A helical minibinder against Arl_C07 from Paramecium

The target is the Paramecium protein Arl_C07: MGNPFSKFFSRQKSQILINGLDAAGKSTILNQLKLGTVETLQIGIGYQQKKLETKFFNIFSWTIQGPNGIRLIWKHLYETSQALILVVDLTDKERMEEIQKWLEYCLIDNKRNNLPLLIYANKIDLAQFNYDDLVSELKFEKFSNNWHIQPCCAITREGLEDGITWILQQIK

The starting design is a minibinder of 65 residues: MSKEEYRRYVAEKNVSKKTEEQKESIKELAKSLIPFLEDVVEETGDEDAIELLEFFRALLEVISE

Folding the sequences together gives this model.
């Protein structure tokens, strides 16, 4: 496959939404991609946006206090995003159910089953990666998205570029 | 202090600590969210959408001054 960035030179920047806990490595991934400038913006009613701004695309992350902000902001972000990234901590099995419920809310309840979905299965330095276990735990059979699971270690950057290359190839 | 005065006070506090790049980012966000929230309010009357709409309108107004 050719250079995945070349198709963006003459068009508006693609918007990629990233979700996951900071403890799962979301902020570390944004910083370690080294593709652009990472900016954090606090907006005074309990909203924080973290943005990796690059020449060709933006990756957005949101932290939102309270359920009402989550409902409305996420709906808007799904409608304006061209792809989704979810960061999963391979060492934190207890959070998998919460992550799975978020996937159902995002993809099924909000009808975003048409977006490419990248899963960064993070912390392969600390935990064994098992593809079939992750597929089963997150119940990927329920989703019709074009999805890709990328094992990675955010601290060392292993796997990060492969994941980004895949997701940019999915964005038209 | 009225609701409107309080919203403006909060918006001014938010904007006063921001760089020009951050203000531009807030402006872009508000311009994206406001039409969406207006549609939600018109269709449902959702009280949370009303509060968010008025907040982002206040932010945009302060930044545009």

The site spans two kinds of structure on the target. Strands supply the nonpolar side chains of L41, I43, Y47 and W62, with E39 and K51 nearby, and a loop at N68 and G69 leads into a helical stretch bearing L72, I73, K75, H76 and L77. The binder meets this surface mainly with its second and third helices, while its N14 and K18 form hydrogen bonds to the target's backbone.

All structures and binding effects described here are computed estimates, and only experiment could confirm them. Each trial mutates the reference, the best binder so far, which at first is the starting design.

The first trial combines Q22→H with L52→I and is predicted to be deleterious. In the reference, Q22 of the second helix rests on the target's L41, and L52 of the third helix lies against the target's Y47 and L72. Histidine puts a rigid ring in place of a flexible amide, and isoleucine moves the branch of leucine closer to the backbone. Either could spoil the fit, but the variant has no reliable pose from which to judge.

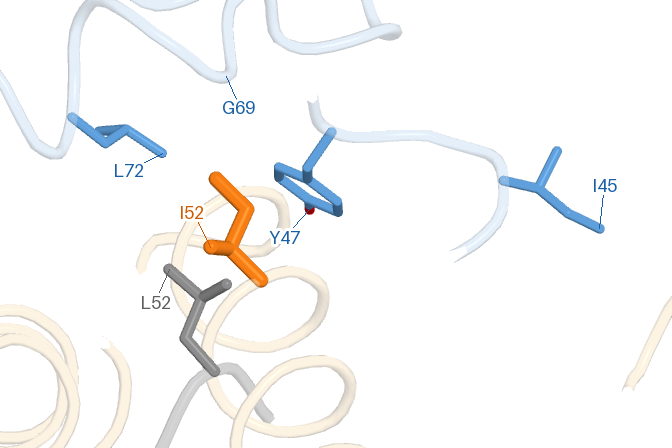
Binder mutation L52→I beside target residues I45, Y47, G69 and L72, with the old side chain gray, the new one orange and the target's residues blue. Dashes in these pictures mark polar contacts in a single prediction; the text goes by what most predictions agree on, which may be fewer bonds.

With L52→F and L59→Y, the binder is less likely to bind, by the model. Both leucines belong to the third helix, where L59 only grazes the target's I43. Two aromatic rings may be more than this face can accommodate, although no dependable placement emerges to show a clash.

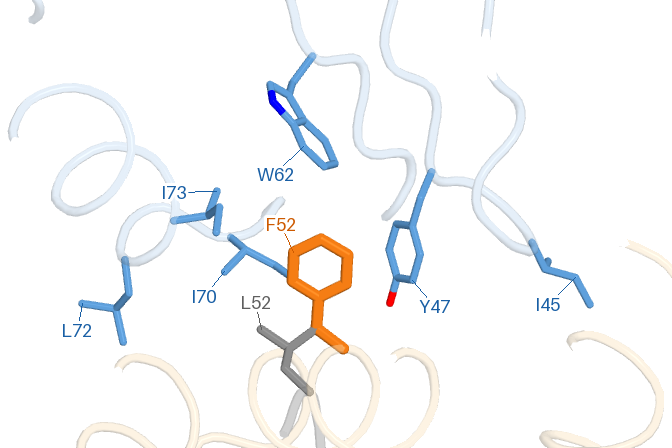
Binder mutation L52→F among target residues I45, Y47, W62, I70, L72 and I73.

The pair S25→E and F36→Y, both in the second helix, is predicted to be neutral. S25 hardly reaches the target, whereas glutamate forms a salt bridge with the target's K51. Tyrosine keeps the contacts of F36 with the target's L72, K75 and H76, adds I73, and hydrogen bonds to the backbone of L72. Elsewhere, binder F55 gains the target's Y47 and binder D48 loses the target's N68. The new polar bonds may do little more than repay the cost of displacing water, and the reference is unchanged.

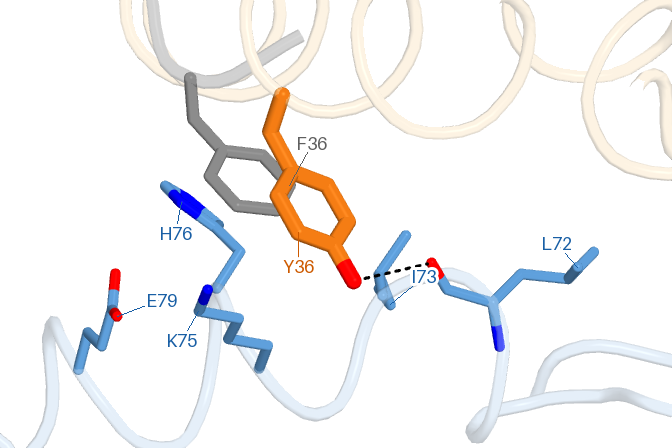
Binder mutation F36→Y with target residues L72, I73, K75, H76 and E79.

A trial of E21→P with D48→E leaves predicted binding about the same. Proline gives up the marginal contact of E21 with the target's E39. In the third helix, D48 leans on the target's N68, and the longer glutamate adds hydrogen bonds to that residue and to the backbone of G69. These bonds bring the pair no net advantage, and neither mutation is kept.

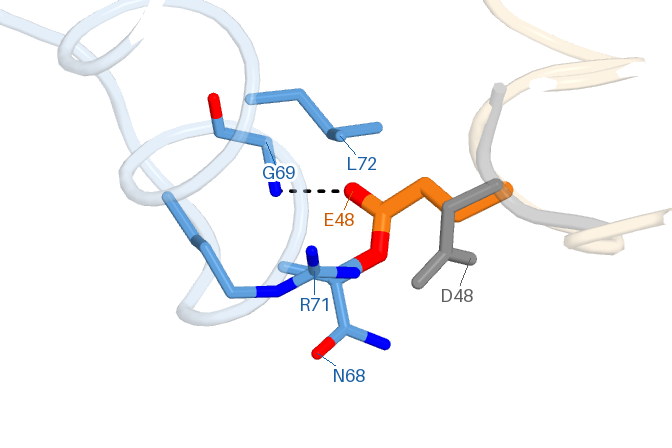
Binder mutation D48→E near target residues N68, G69, R71 and L72.

Making Q22→I together with D46→E is deleterious in the prediction. Q22 originally touches the target's L41, and D46, in a binder loop, forms a salt bridge with the target's R71. Isoleucine might seem a natural partner for a leucine, and glutamate preserves the charge, yet the model cannot place this variant with confidence. Altered shape or reach could be responsible at either position.

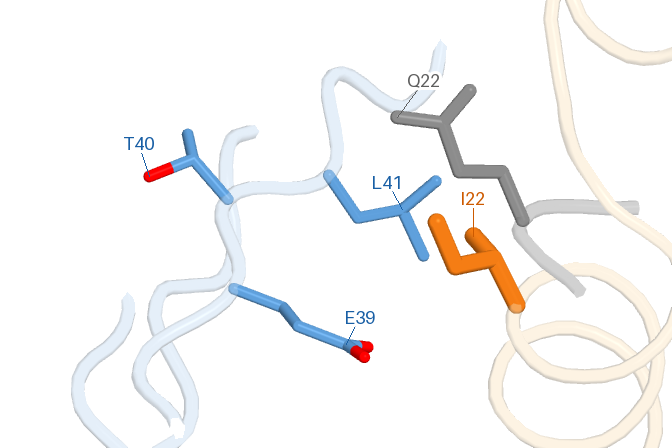
Binder mutation Q22→I beside target residues E39, T40 and L41.

For L29→M and F36→L, the predicted effect is neutral. L29 of the second helix sits against the target's W62, and F36 covers the target's L72, K75 and H76. Both replacements remain hydrophobic, which may explain the tolerance, but the variant's pose is too uncertain to say whether those contacts survive.

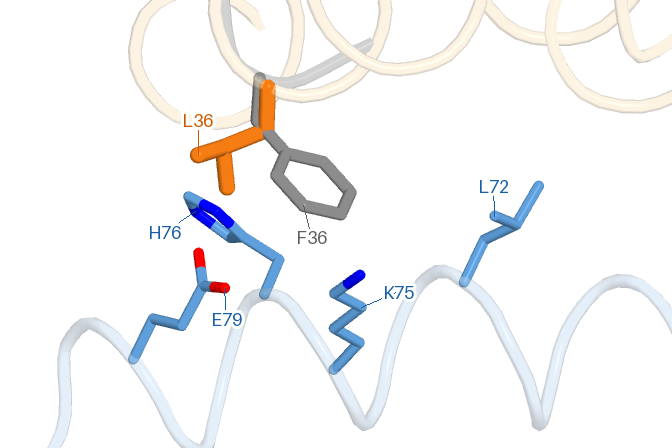
Binder mutation F36→L, with the variant laid onto the reference pose, near target residues L72, K75, H76 and E79.

The mutations F36→E and A49→E also come out neutral in the model. Glutamate at 36 hydrogen bonds to the target's H76, but it gives up L72 and K75 and brings its charge close to the like charge of the target's E79. At 49, a faint contact with the target's L72 disappears. The binder shifts, so that its N14 and L59 meet the target's L41 in place of its K18 and Q22. The new arrangement may offset the losses, and the starting design remains the reference.

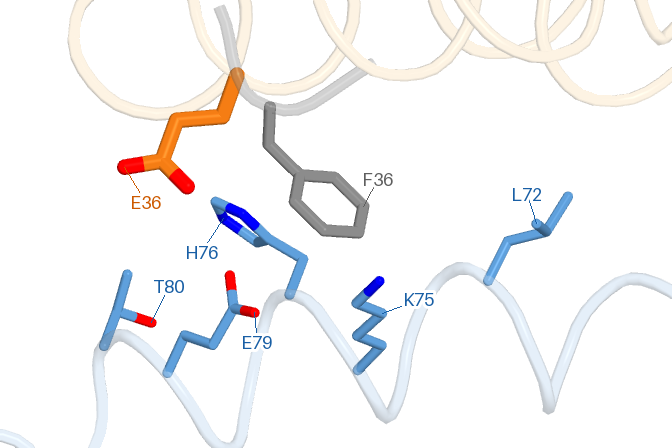
Binder mutation F36→E with target residues L72, K75, H76, E79 and T80.

Introducing S25→L and I26→W makes binding less likely, by the model. In the reference, S25 skims the target's E39, L41 and K51, while I26 presses on L41. Both side chains grow considerably, and crowding against the strand is a plausible cause, though the variant gives no trustworthy pose to confirm it.

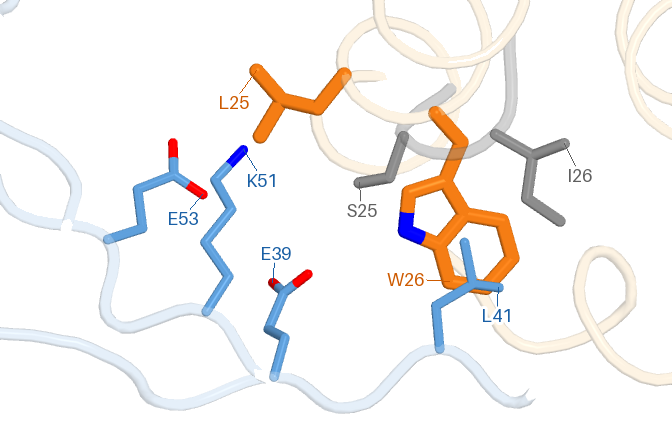
Binder mutations I26→W and S25→L near target residues E39, L41, K51 and E53.

Q22→M paired with D46→I is predicted to be deleterious. Methionine could in principle keep the contact with the target's L41, but isoleucine cannot form the salt bridge with the target's R71. The pose is again unresolved. Histidine, isoleucine and methionine at 22 have now all appeared in poorer designs, which hints at a preference for glutamine, although each came with another mutation.

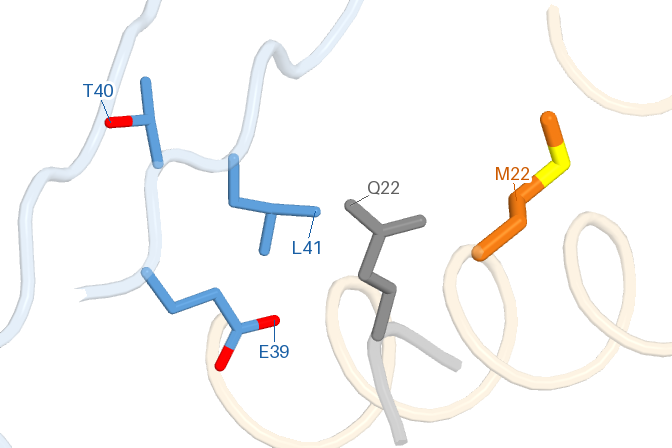
Binder mutation Q22→M, with the variant laid onto the reference pose, beside target residues E39, T40 and L41.

The combination of L29→I and E54→A is predicted to be beneficial. Isoleucine lies against the target's W62 as leucine did, and position 54, in the third helix, has no lasting target contact before or after. Binder N14 now touches the target's I43, and the backbone of binder S32 gains a hydrogen bond to the target's H76. Isoleucine may seat the helix better, or alanine may stabilize the binder's own fold, but the contacts do not separate these possibilities. Both mutations enter the reference.

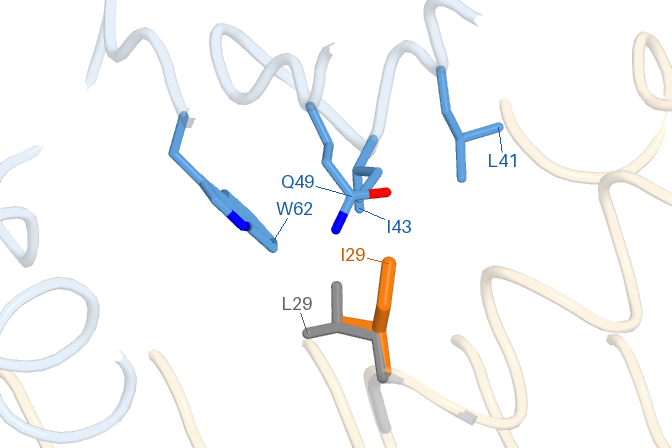
Binder mutation L29→I with target residues L41, I43, Q49 and W62.

With V10→D and I26→L, the binder is much more likely to bind, by the model. In the first helix, V10 rests on the target's I45, a contact that aspartate abandons. Leucine at 26 keeps the target's L41 and extends to I43, which binder I29 now reaches too. Binder N14 exchanges its packing on I43 for a hydrogen bond to that residue's backbone, and binder V40 meets the target's L72. The salt bridges from binder D46 and D48 to the target's R71 are lost, so the improvement evidently does not need them. Closer packing around I43 is a reasonable explanation, though neither mutation is tested alone. This variant becomes the reference.

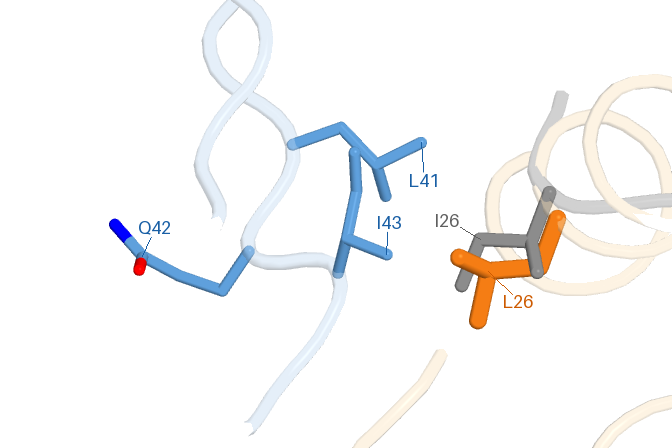
Binder mutation I26→L along target residues L41, Q42 and I43.

Next, L52→Q with F56→M is predicted to be strongly deleterious. In the current reference, L52 nestles against the target's Y47, G69 and I73, and F56, also in the third helix, contacts the target's I43. Glutamine would put a polar amide in a largely nonpolar recess, and methionine removes a ring. No convincing pose is found. Taken with the isoleucine and phenylalanine variants, this suggests that position 52 needs both the shape and the hydrophobicity of leucine, although partner mutations cloud every case.

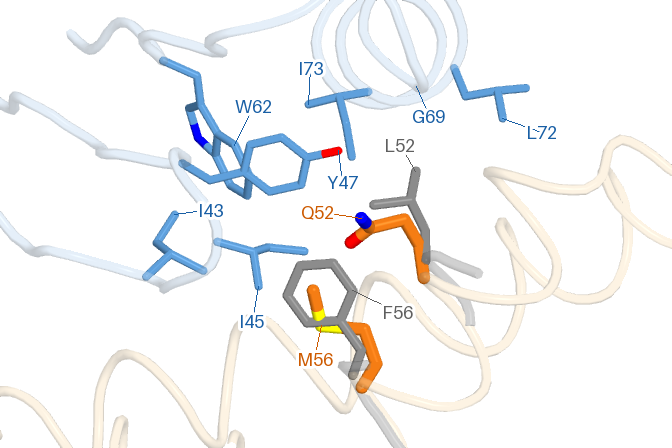
Binder mutations L52→Q and F56→M, with the variant laid onto the reference pose, among target residues I43, I45, Y47, W62, G69, L72 and I73.

A design carrying L33→R and F56→V is far less likely to bind, by the model. L33, in the second helix, lies on the target's I73 and H76, where arginine would probably have to bury a charge. Valine may also be too short to reach the target's I43 as F56 does. Without a reliable pose, both explanations remain tentative.

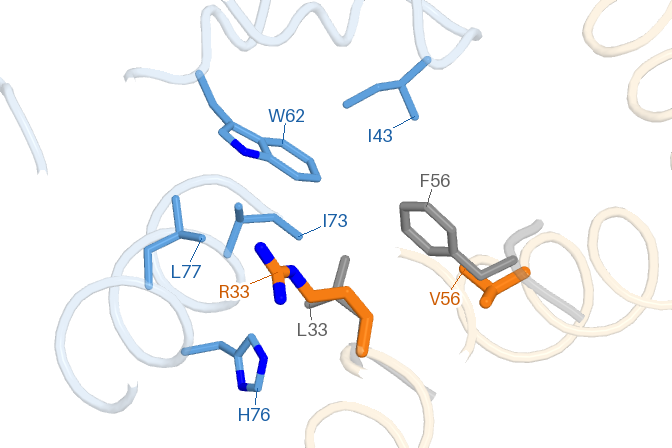
Binder mutations L33→R and F56→V, with the variant laid onto the reference pose, among target residues I43, W62, I73, H76 and L77.

The double mutation S32→A and L33→A has a large deleterious effect in the prediction. It removes the serine hydroxyl that bonds to the target's H76 and most of the leucine side chain that covers the target's I73 and H76. The model no longer settles on a placement, plausibly because too little remains to hold this turn of the helix against the target.

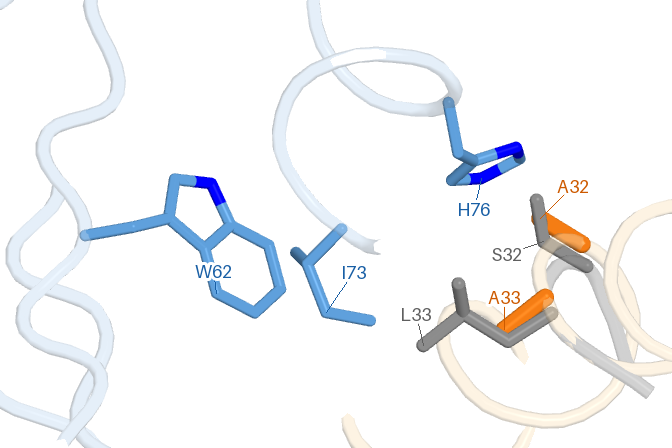
Binder mutations L33→A and S32→A near target residues W62, I73 and H76.

On its own, L33→F is predicted to be beneficial. Phenylalanine retains the contacts of leucine with the target's I73 and H76 and reaches further, to W62 and L77, linking the strand and helix sides of the site. Binder F56 loses its contact with the target's I43, yet the design improves. The ring appears to fill nonpolar space that leucine leaves open, which also fits the poor results of the arginine and alanine variants. F33 is carried into the reference.

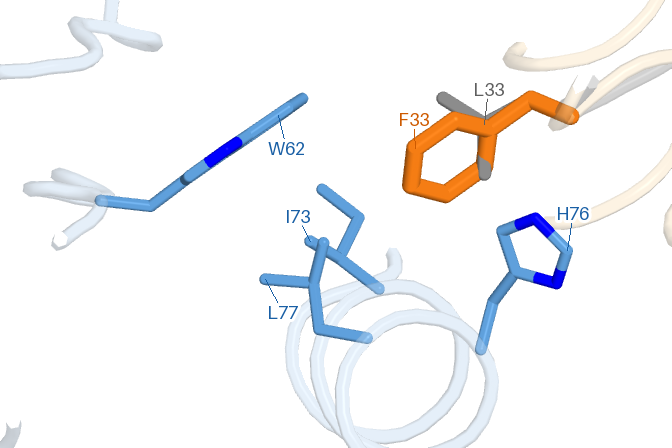
Binder mutation L33→F with target residues W62, I73, H76 and L77.

The single mutation F36→Y is predicted to be neutral. Tyrosine again hydrogen bonds to the backbone of the target's L72 and stays against L72 and H76, but it loses the contact that phenylalanine makes with K75. The exchange seems an even one, and F36 stays.

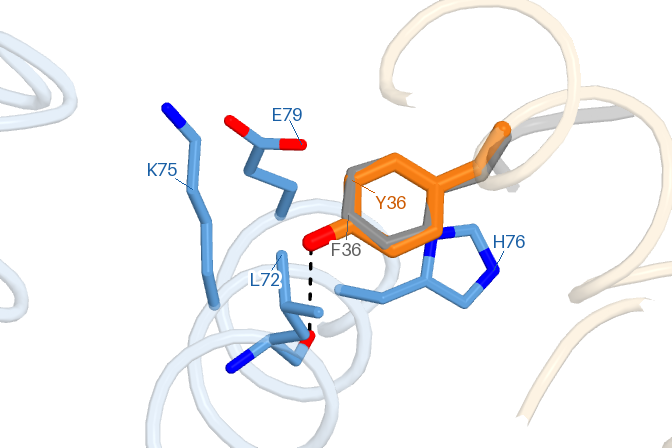
Binder mutation F36→Y beside target residues L72, K75, H76 and E79.

Combining I29→T with F36→S makes binding much less likely, by the model. Threonine leaves the target's I43 and W62 and instead hydrogen bonds to K51. Serine bonds to the target's H76 but no longer covers L72 or K75. The binder shifts, its K18 releasing the target's L41 and Q42 as its N14 moves onto them. Since even glutamate at 36 was tolerated in an earlier design, the lost hydrophobic packing at 29 is the likelier cause, though the two effects are not separated.

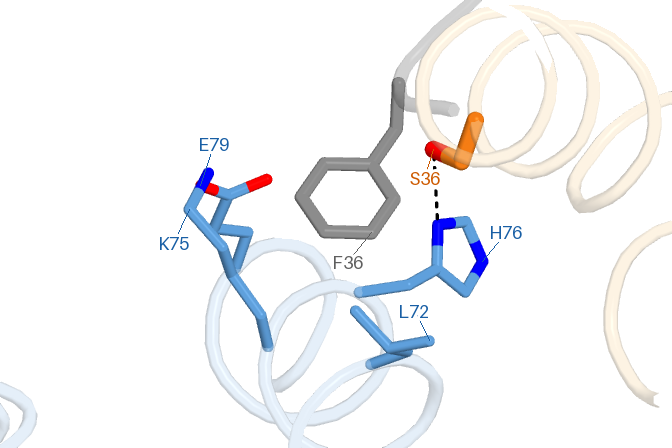
Binder mutation F36→S beside target residues L72, K75, H76 and E79.

The best design carries V10→D, I26→L, L29→I, L33→F and E54→A. It is predicted to be far more likely to bind than the starting design, and its interface is modelled with confidence.

Its sequence is: MSKEEYRRYDAEKNVSKKTEEQKESLKEIAKSFIPFLEDVVEETGDEDAIELLAFFRALLEVISE

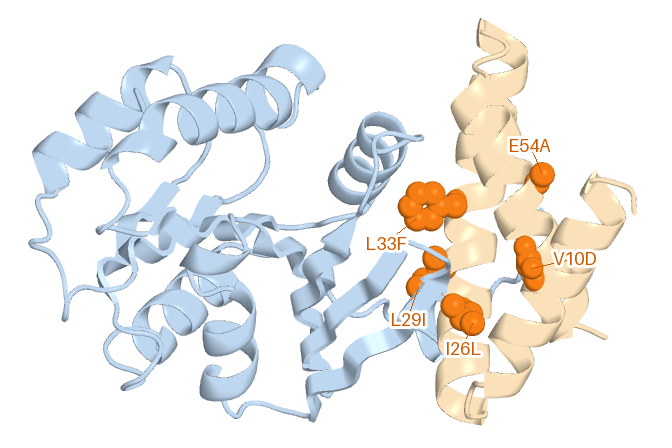
The whole final complex, with the target pale blue, the binder pale orange and the side chains that differ from the starting design as orange spheres.

The predictions favor a continuous, well-fitted hydrophobic face on the binder. Leucine at 26 covers the target's L41 and I43, isoleucine at 29 spans I43 and W62, and phenylalanine at 33 lies among W62, I73, H76 and L77. Of these, only the gain from phenylalanine is isolated by a single mutation. From the third helix, leucine at 52 fits against the target's Y47, G69, L72 and I73, with binder F55 beside the target's I43 and G44. Position 36, over the target's L72, K75 and H76, is more permissive, and phenylalanine and tyrosine serve about equally.

Around this face, the favored design keeps Q22 on the target's L41 and hydrogen bonds from binder N14, K18 and D48 to the target's backbone and from binder S32 to the target's H76. Extra polar bonds from positions 25, 36 and 48 bring no predicted gain. On the evidence of paired mutations, the predictions argue against polar or charged side chains at 29, 33 and 52, a small one at 33, added bulk at 25 and 26 together, and replacement of Q22, L52 or F56.